Interviewer: The target is hemerythrin from Pseudomonadota: MSDSQSSAIPEIDIRNLVPVQRHAKIFEMVGSLKPGGAFVFINDHDPKPLHYQLEAEHPKQFSWTYLESGPHAWKIRIGKPAQ

The starting antibody Fv, numbered sequentially along each chain: VH: EVKLHQSGAELVNPGASVKISCKAPGYDFTYQLMEWVKQRPGHGLEWIGEILLPRGTTNYNEKFKDKATFTADTSSNTAYMQLSSLTSDDSAVYYCAKFYIVYWGQGTTVTVSS VL: DIELTQSPSSMYASLGERVTITCKASQDIELAVNWFQQKPGKSPKTLIYHTKFLKDGVPSRFSGSGSGQDYSLIISSLEFEDMGIYYCLQSYGSPYTFGGGTKLELK

Predicted complex (target, then binder):
Amino acid sequence: MSDSQSSAIPEIDIRNLVPVQRHAKIFEMVGSLKPGGAFVFINDHDPKPLHYQLEAEHPKQFSWTYLESGPHAWKIRIGKPAQ
Amino acid sequence: EVKLHQSGAELVNPGASVKISCKAPGYDFTYQLMEWVKQRPGHGLEWIGEILLPRGTTNYNEKFKDKATFTADTSSNTAYMQLSSLTSDDSAVYYCAKFYIVYWGQGTTVTVSS
Amino acid sequence: DIELTQSPSSMYASLGERVTITCKASQDIELAVNWFQQKPGKSPKTLIYHTKFLKDGVPSRFSGSGSGQDYSLIISSLEFEDMGIYYCLQSYGSPYTFGGGTKLELK
Repeated sequence: MSDSQSSAIPEIDIRNLVPVQRHAKIFEMVGSLKPGGAFVFINDHDPKPLHYQLEAEHPKQFSWTYLESGPHAWKIRIGKPAQ
Repeated sequence: EVKLHQSGAELVNPGASVKISCKAPGYDFTYQLMEWVKQRPGHGLEWIGEILLPRGTTNYNEKFKDKATFTADTSSNTAYMQLSSLTSDDSAVYYCAKFYIVYWGQGTTVTVSS
Repeated sequence: DIELTQSPSSMYASLGERVTITCKASQDIELAVNWFQQKPGKSPKTLIYHTKFLKDGVPSRFSGSGSGQDYSLIISSLEFEDMGIYYCLQSYGSPYTFGGGTKLELK
């Protein structure tokens, strides 16, 4: 906690949302990203459907990084490259 | 479009090992996972497993856990699959793939001599 | 393992016909279905990913639909270059698994 606030990347746990709300929340956050910005989300399974849709709707515009890859939690960083 | 380039065909003896390479284009900030697929006539397609780059974490199909070994050279964006203790059942075309098997390599034919 | 049952296993169709190929999963796979075509001696070519997204460079006569366990690939008007074998695959669960294929031949 001490030094992370100045470089704080928003982190959202979507495990308590139903699938349609997870999708809506993630794409709301994607739409808010500025160049060089990023956020992290935590899911209870591998969120490949979100990754497929992100690339279909915004080809080559966002990074996708597995910070954790199961088996109990998946933690994904989505970033918008600096322009 | 992600272009994957695989190493050439192999003719190998039973009991030997073979190492197949798959080179991905430069920086790939979107598709960290490299998938490997086996195709043999009469047996369809089978997912062998995947490697997460650059970390190197692997996930094998249990069927291939004692057959295949994944490695990578992150500086050259090249993934490798080694197949060991080759038998005629290992004669197949092997593919690398990216983006959860959306982008396919051109395939590498392995023929285990009889 | 998640099983994919693809139907039909083979079919004949005429140029200009509408073709439908189905893929039934043994469980809900949350739209994580890709469709690819393979011609003899060639590498696979993805047509559709995530149920309905057309891969860049694929003709618009190809489309996909489905949800839950039931998915379809549709060719709205068959063309000569569409002959080959069509496969579904699921990337929802490990291990990833493939349908048995549908061989599409001209009448």

Designer: The complexes are modeled, so every structure and binding outcome is a prediction, not a measurement.

Interviewer: The first trial pairs VH Q32N with VH L33Y. The glutamine rests on target T65 and hydrogen-bonds to Y66's backbone, while the leucine lies against Y66. Could you say whether this is favourable?

Designer: Neutral, as predicted, so the starting design remains the template, our running best. VH N32 bonds to target H51, and VH Y33 reaches D46 and K48. But the pose shifts and VH F29 loses its packing, so gains and losses may cancel.

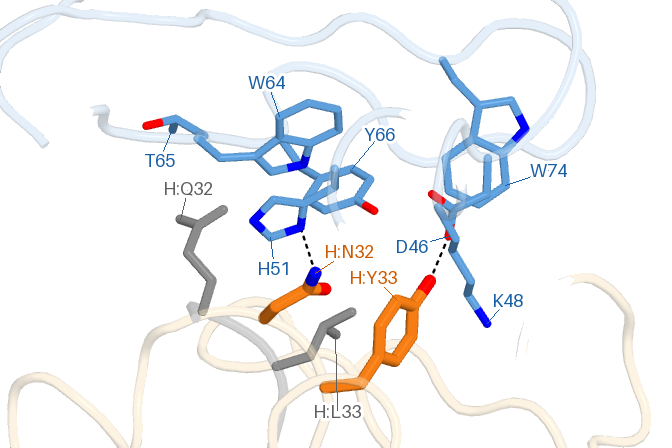
VH Q32N and L33Y near target D46, H51 and Y66, with old side chains gray, new ones orange and target residues blue. In every panel, a dashed line is a polar contact in that particular model; some don't hold up in repeat predictions, and the text doesn't count them.

Interviewer: What's the verdict on VH Y100Q with VL A32L? The tyrosine, in CDR-H3, packs against target K48, H51 and Y52 and hydrogen-bonds to H51, Y52 and Y66. The alanine grazes Y52.

Designer: Unfavourable, with far weaker predicted binding. No reliable pose emerges. Losing such a well-connected ring is the likely cause, though the swaps aren't separated.

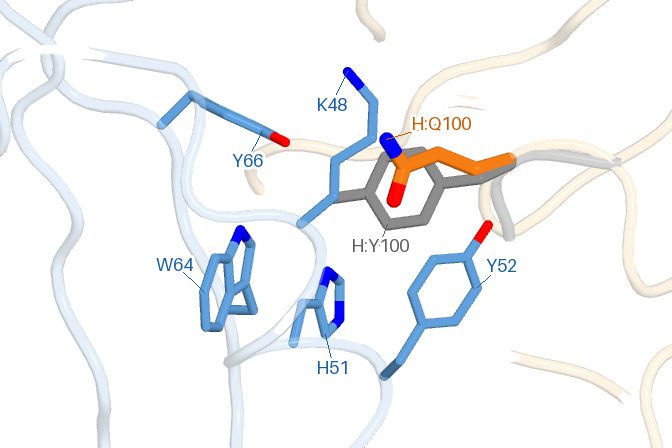
VH Y100Q laid onto the template's pose, near target K48, H51 and Y52.

Interviewer: Does VH Y100P with VL S91L compromise binding? That replaces the same tyrosine, plus a serine that hydrogen-bonds to target K48 and Y52.

Designer: Yes, severely, in the prediction, and the docking is uncertain. Proline lacks the ring's reach and hydroxyl and constrains the loop, while leucine may crowd its site.

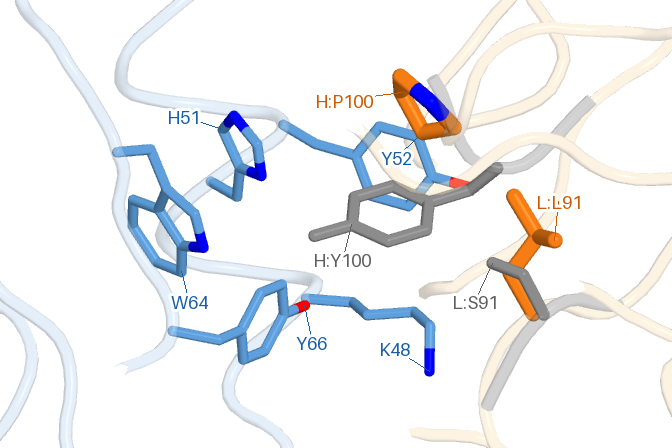
VH Y100P and VL S91L laid onto the template's pose, near target K48, H51 and Y52.

Interviewer: In CDR-L2, VL F53 lies against target Q53 and A56. Does VL F53T improve complementarity?

Designer: No, modeled binding worsens. Threonine only brushes target A56, and VH Y100 loses its backbone bond to Y52. The smaller side chain probably covers too little of this helix.

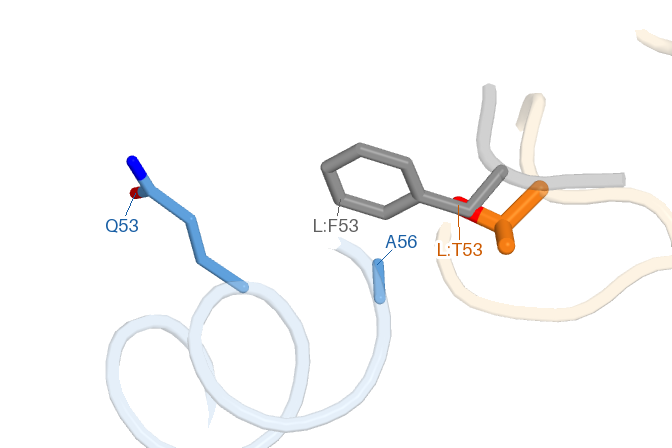
VL F53T beside target Q53 and A56.

Interviewer: Does VL F53W, at that same spot, bring stronger binding alongside VH F99Y? VH F99 packs against target H51, Y52 and E55.

Designer: No, predicted binding weakens sharply, with no dependable pose. Both swaps add bulk, so crowding is plausible, but either could be responsible.

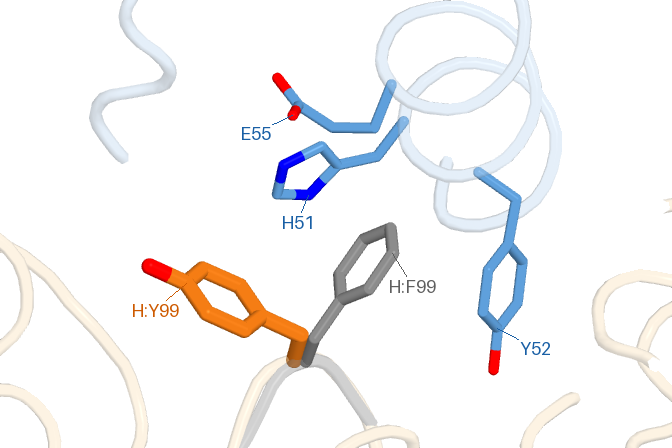
VH F99Y laid onto the template's pose, near target H51, Y52 and E55.

Interviewer: VH R55 just brushes target L67, as VL A32 does Y52. With VH R55F and VL A32M, would the binder hold more firmly?

Designer: Yes, more firmly by prediction, and this becomes the template. The methionine packs against target K48 and P49, while the phenylalanine only grazes Y66. Added nonpolar contact seems to outweigh contacts lost at VH F29 and T30.

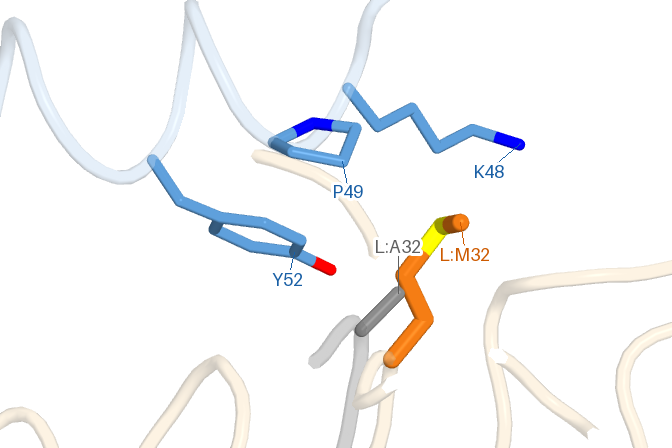
VL A32M beside target K48, P49 and Y52.

Interviewer: Is VH L33S with VL Y49R favourable? The leucine now hardly meets target Y66. The framework tyrosine packs against Y52 and A56 and bonds to A56's backbone.

Designer: No, it's predicted to be highly unfavourable, and no convincing pose forms. I suspect arginine replaces the ring's flat packing poorly, though the serine may contribute.

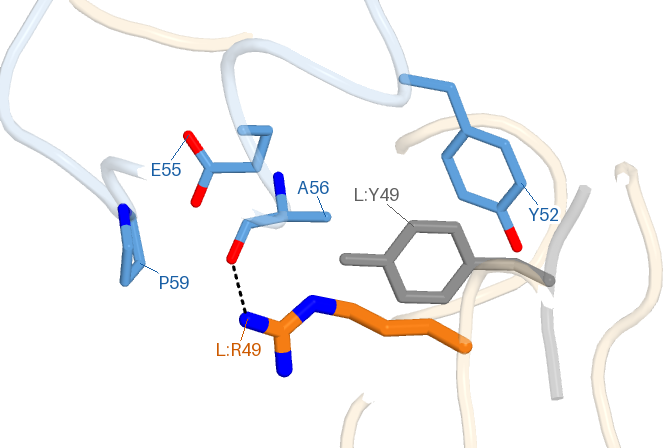
VL Y49R near target Y52, E55 and A56.

Interviewer: And the verdict on VH L33H with VH F99L? The leucine still skims target Y66, and the phenylalanine sits against H51, Y52 and E55.

Designer: Favourable: predicted binding improves, and both swaps enter the template. VH H33 packs against target Y66, VH L99 keeps the phenylalanine's partners, and VH F55 gains L67. VH Y31 and Q32 lose hydrogen bonds, so better packing may be the explanation.

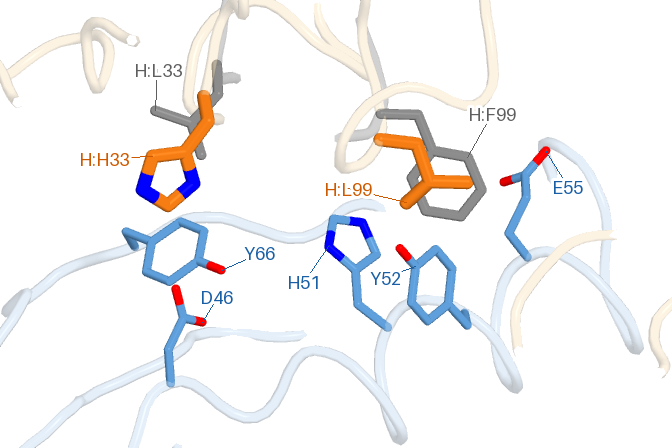
VH F99L and L33H near target H51, Y52, E55 and Y66.

Interviewer: Does VH D28K with VL M32K compromise binding? The aspartate has no lasting target contact, and the methionine lies on target K48 and P49.

Designer: Yes, the model has it far worse, without a trustworthy pose. A lysine beside target K48 could repel it, although the other swap's share is unknown.

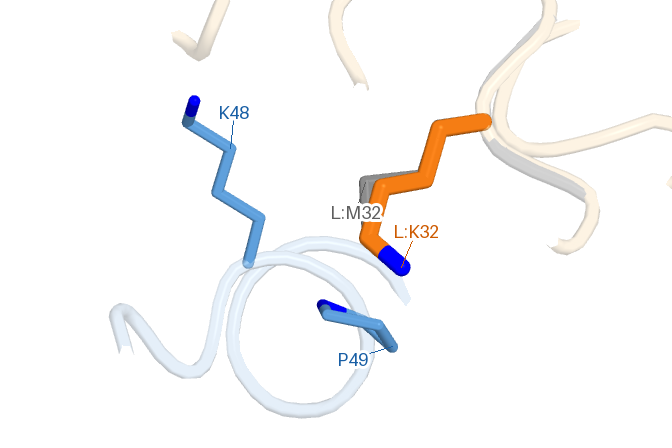
VL M32K near target K48 and P49.

Interviewer: Do VH F55K and VH Y100P improve complementarity? The phenylalanine covers target Y66 and L67, and the tyrosine still engages K48, H51, Y52 and Y66.

Designer: No, computed binding worsens greatly and the placement is unreliable. Removing both rings presumably strips packing from the target's helix and strand together.

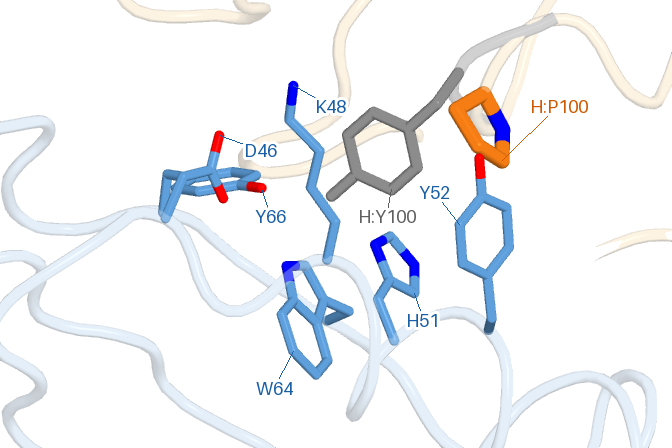
VH Y100P laid onto the template's pose, near target K48, H51, Y52 and Y66.

Interviewer: Does VH Y100D with VH Y103N bring stronger binding? Alongside that same central tyrosine, VH Y103 packs against and hydrogen-bonds to target E55.

Designer: No, binding is expected to be much weaker, and no pose is secure. Short polar side chains probably can't replace these rings. Every variant lacking VH Y100 fares badly, though each carries another swap.

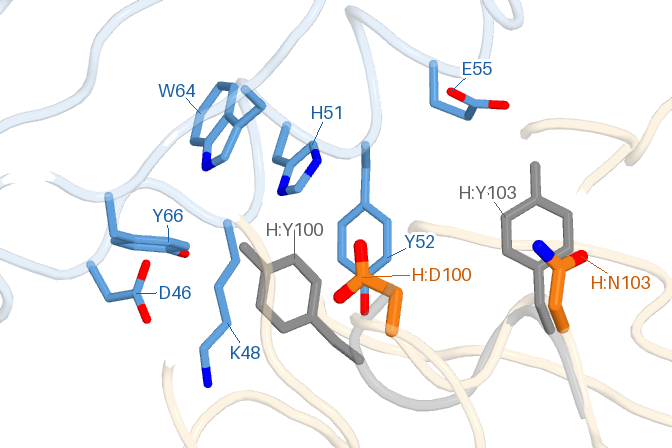
VH Y100D and Y103N laid onto the template's pose, near target H51, Y52 and E55.

Interviewer: With VL S91V alone, would it hold more firmly? This CDR-L3 serine bonds to target Y52 and, through the backbone, to K48.

Designer: Yes, the prediction is a firmer hold, and valine joins the template. It packs against target Y52. Meanwhile K48 gains a salt bridge with VH E50 and packing from VH H33. A compact nonpolar group seems to reseat the interface, outweighing lost hydrogen bonds here and at VH Y100 and Y103.

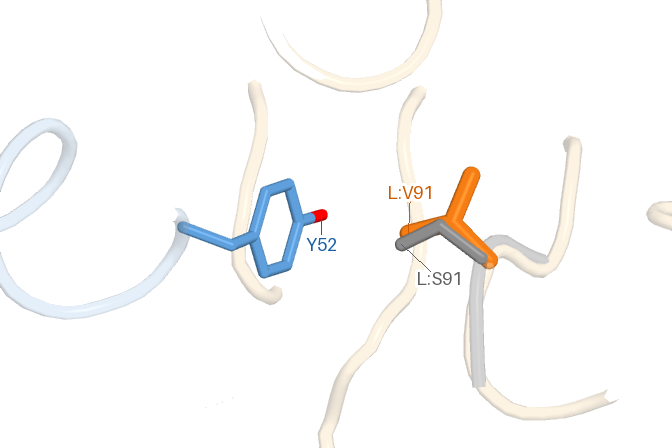
VL S91V beside target Y52, with the old binder laid onto the new pose.

Interviewer: Would you call VH Y31G with VH H33Y favourable? The tyrosine rests on target T65 and pairs backbones with Y66. The histidine bonds to D46 and packs against K48 and Y66.

Designer: Neither favourable nor harmful in the model, so the template stays. Glycine keeps the backbone bond, and VH Y33 takes over the histidine's contacts. The packing on target T65 may be dispensable.

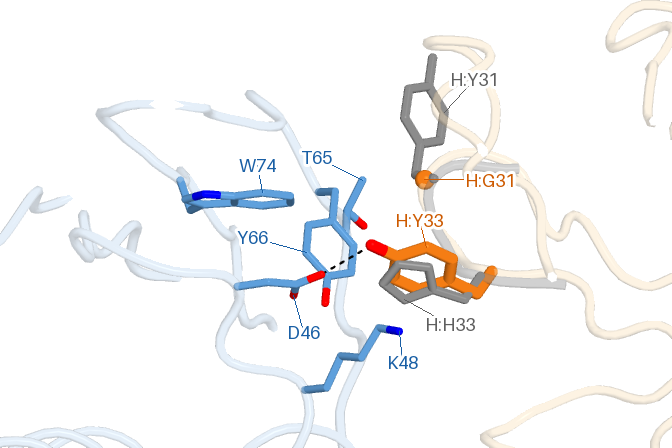
VH H33Y and Y31G near target D46, K48, T65 and Y66.

Interviewer: What's the verdict on reverting with VH L99F? The leucine touches target H51 and E55.

Designer: Unfavourable, with weaker predicted binding. The ring adds contact with target Y52, but VH Y31 trades its backbone bond with Y66 for a bond to E55. The extra bulk may displace CDR-H1.

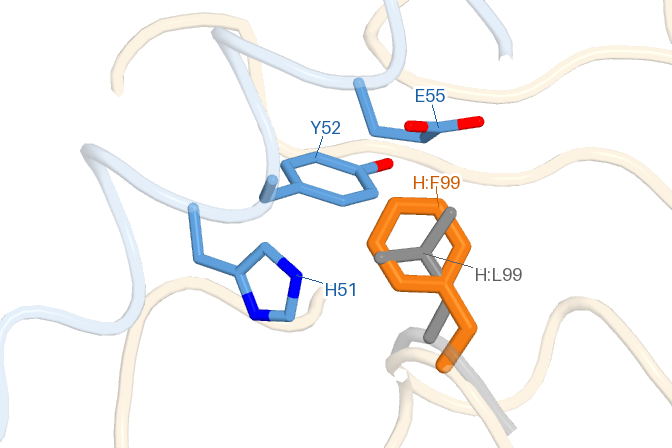
VH L99F beside target H51, Y52 and E55.

Interviewer: Does reverting with VH F55R and VL M32A compromise binding? The phenylalanine now spans target Y66 through S69, and the methionine meets P49 and Y52.

Designer: Yes, predicted binding suffers. Arginine offers a bond to target L67's backbone, alanine keeps only Y52, and VH Y31, Q32 and T57 lose bonds to the strand. That supports the nonpolar pair without showing which matters more.

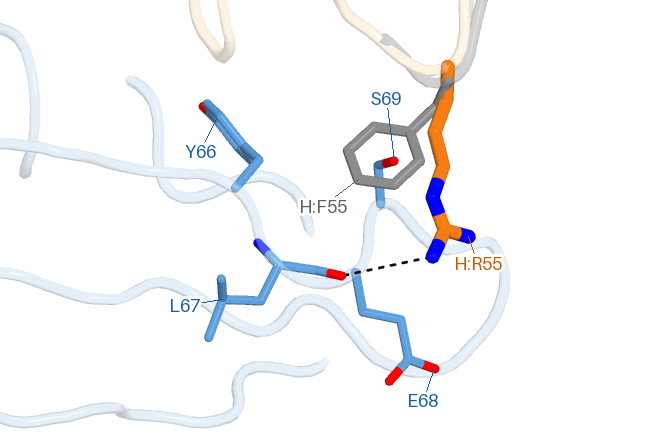
VH F55R beside target Y66, L67, E68 and S69.

Interviewer: Does VH H33Y with VL I29V improve complementarity? The histidine engages target D46, K48 and Y66, while the isoleucine makes no steady contact.

Designer: No, modeled binding is about unchanged. Tyrosine keeps those partners and valine stays clear of the target. Either polar ring seems to serve at VH 33.

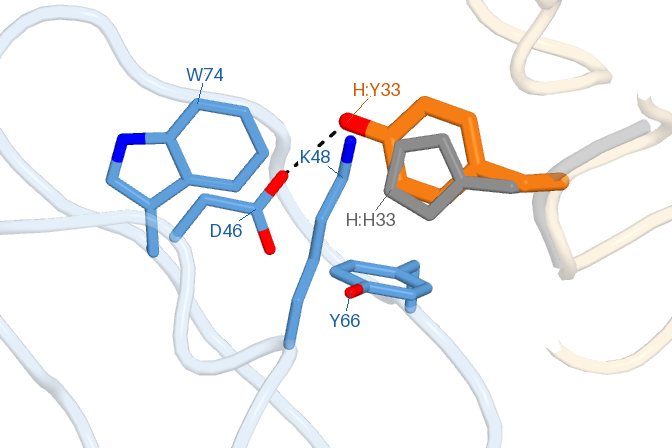
VH H33Y beside target D46, K48 and Y66.

Interviewer: Which design comes out best?

Designer: The template carrying VH L33H, R55F and F99L with VL A32M and S91V. It has a confidently modeled interface and is predicted to bind far better than the start: VH: EVKLHQSGAELVNPGASVKISCKAPGYDFTYQHMEWVKQRPGHGLEWIGEILLPFGTTNYNEKFKDKATFTADTSSNTAYMQLSSLTSDDSAVYYCAKLYIVYWGQGTTVTVSS VL: DIELTQSPSSMYASLGERVTITCKASQDIELMVNWFQQKPGKSPKTLIYHTKFLKDGVPSRFSGSGSGQDYSLIISSLEFEDMGIYYCLQVYGSPYTFGGGTKLELK

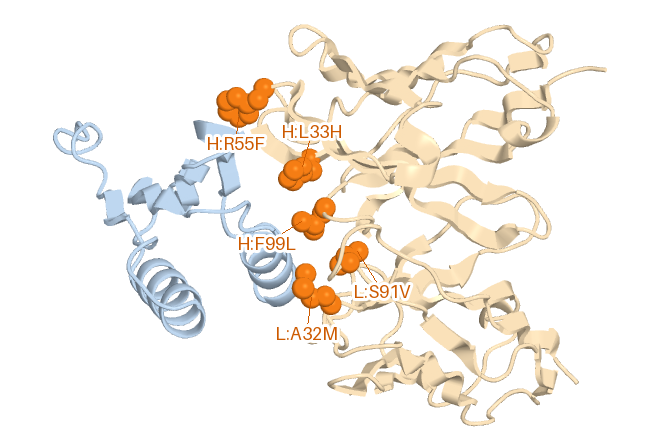
The final complex, with the target pale blue, the binder pale orange and changed side chains as orange spheres.

Interviewer: So what does this target want from a binder?

Designer: The predictions favor aromatic and nonpolar cover on its helix from K48 to A56. That means tyrosine at VH 100 and VL 49, phenylalanine at VL 53, methionine at VL 32, and compact side chains, leucine and valine, at VH 99 and VL 91. The neighbouring strand, Y66 to S69, suits phenylalanine at VH 55 and backbone pairing at VH 31. Histidine or tyrosine at VH 33 bonds to target D46, while VH E50 balances K48.

They disfavor shrinking VL F53 or enlarging VH L99. With less certainty, since the swaps come in pairs, they also disfavor removing VH Y100 or putting positive charge at VL 32, VL 49 or VH 55.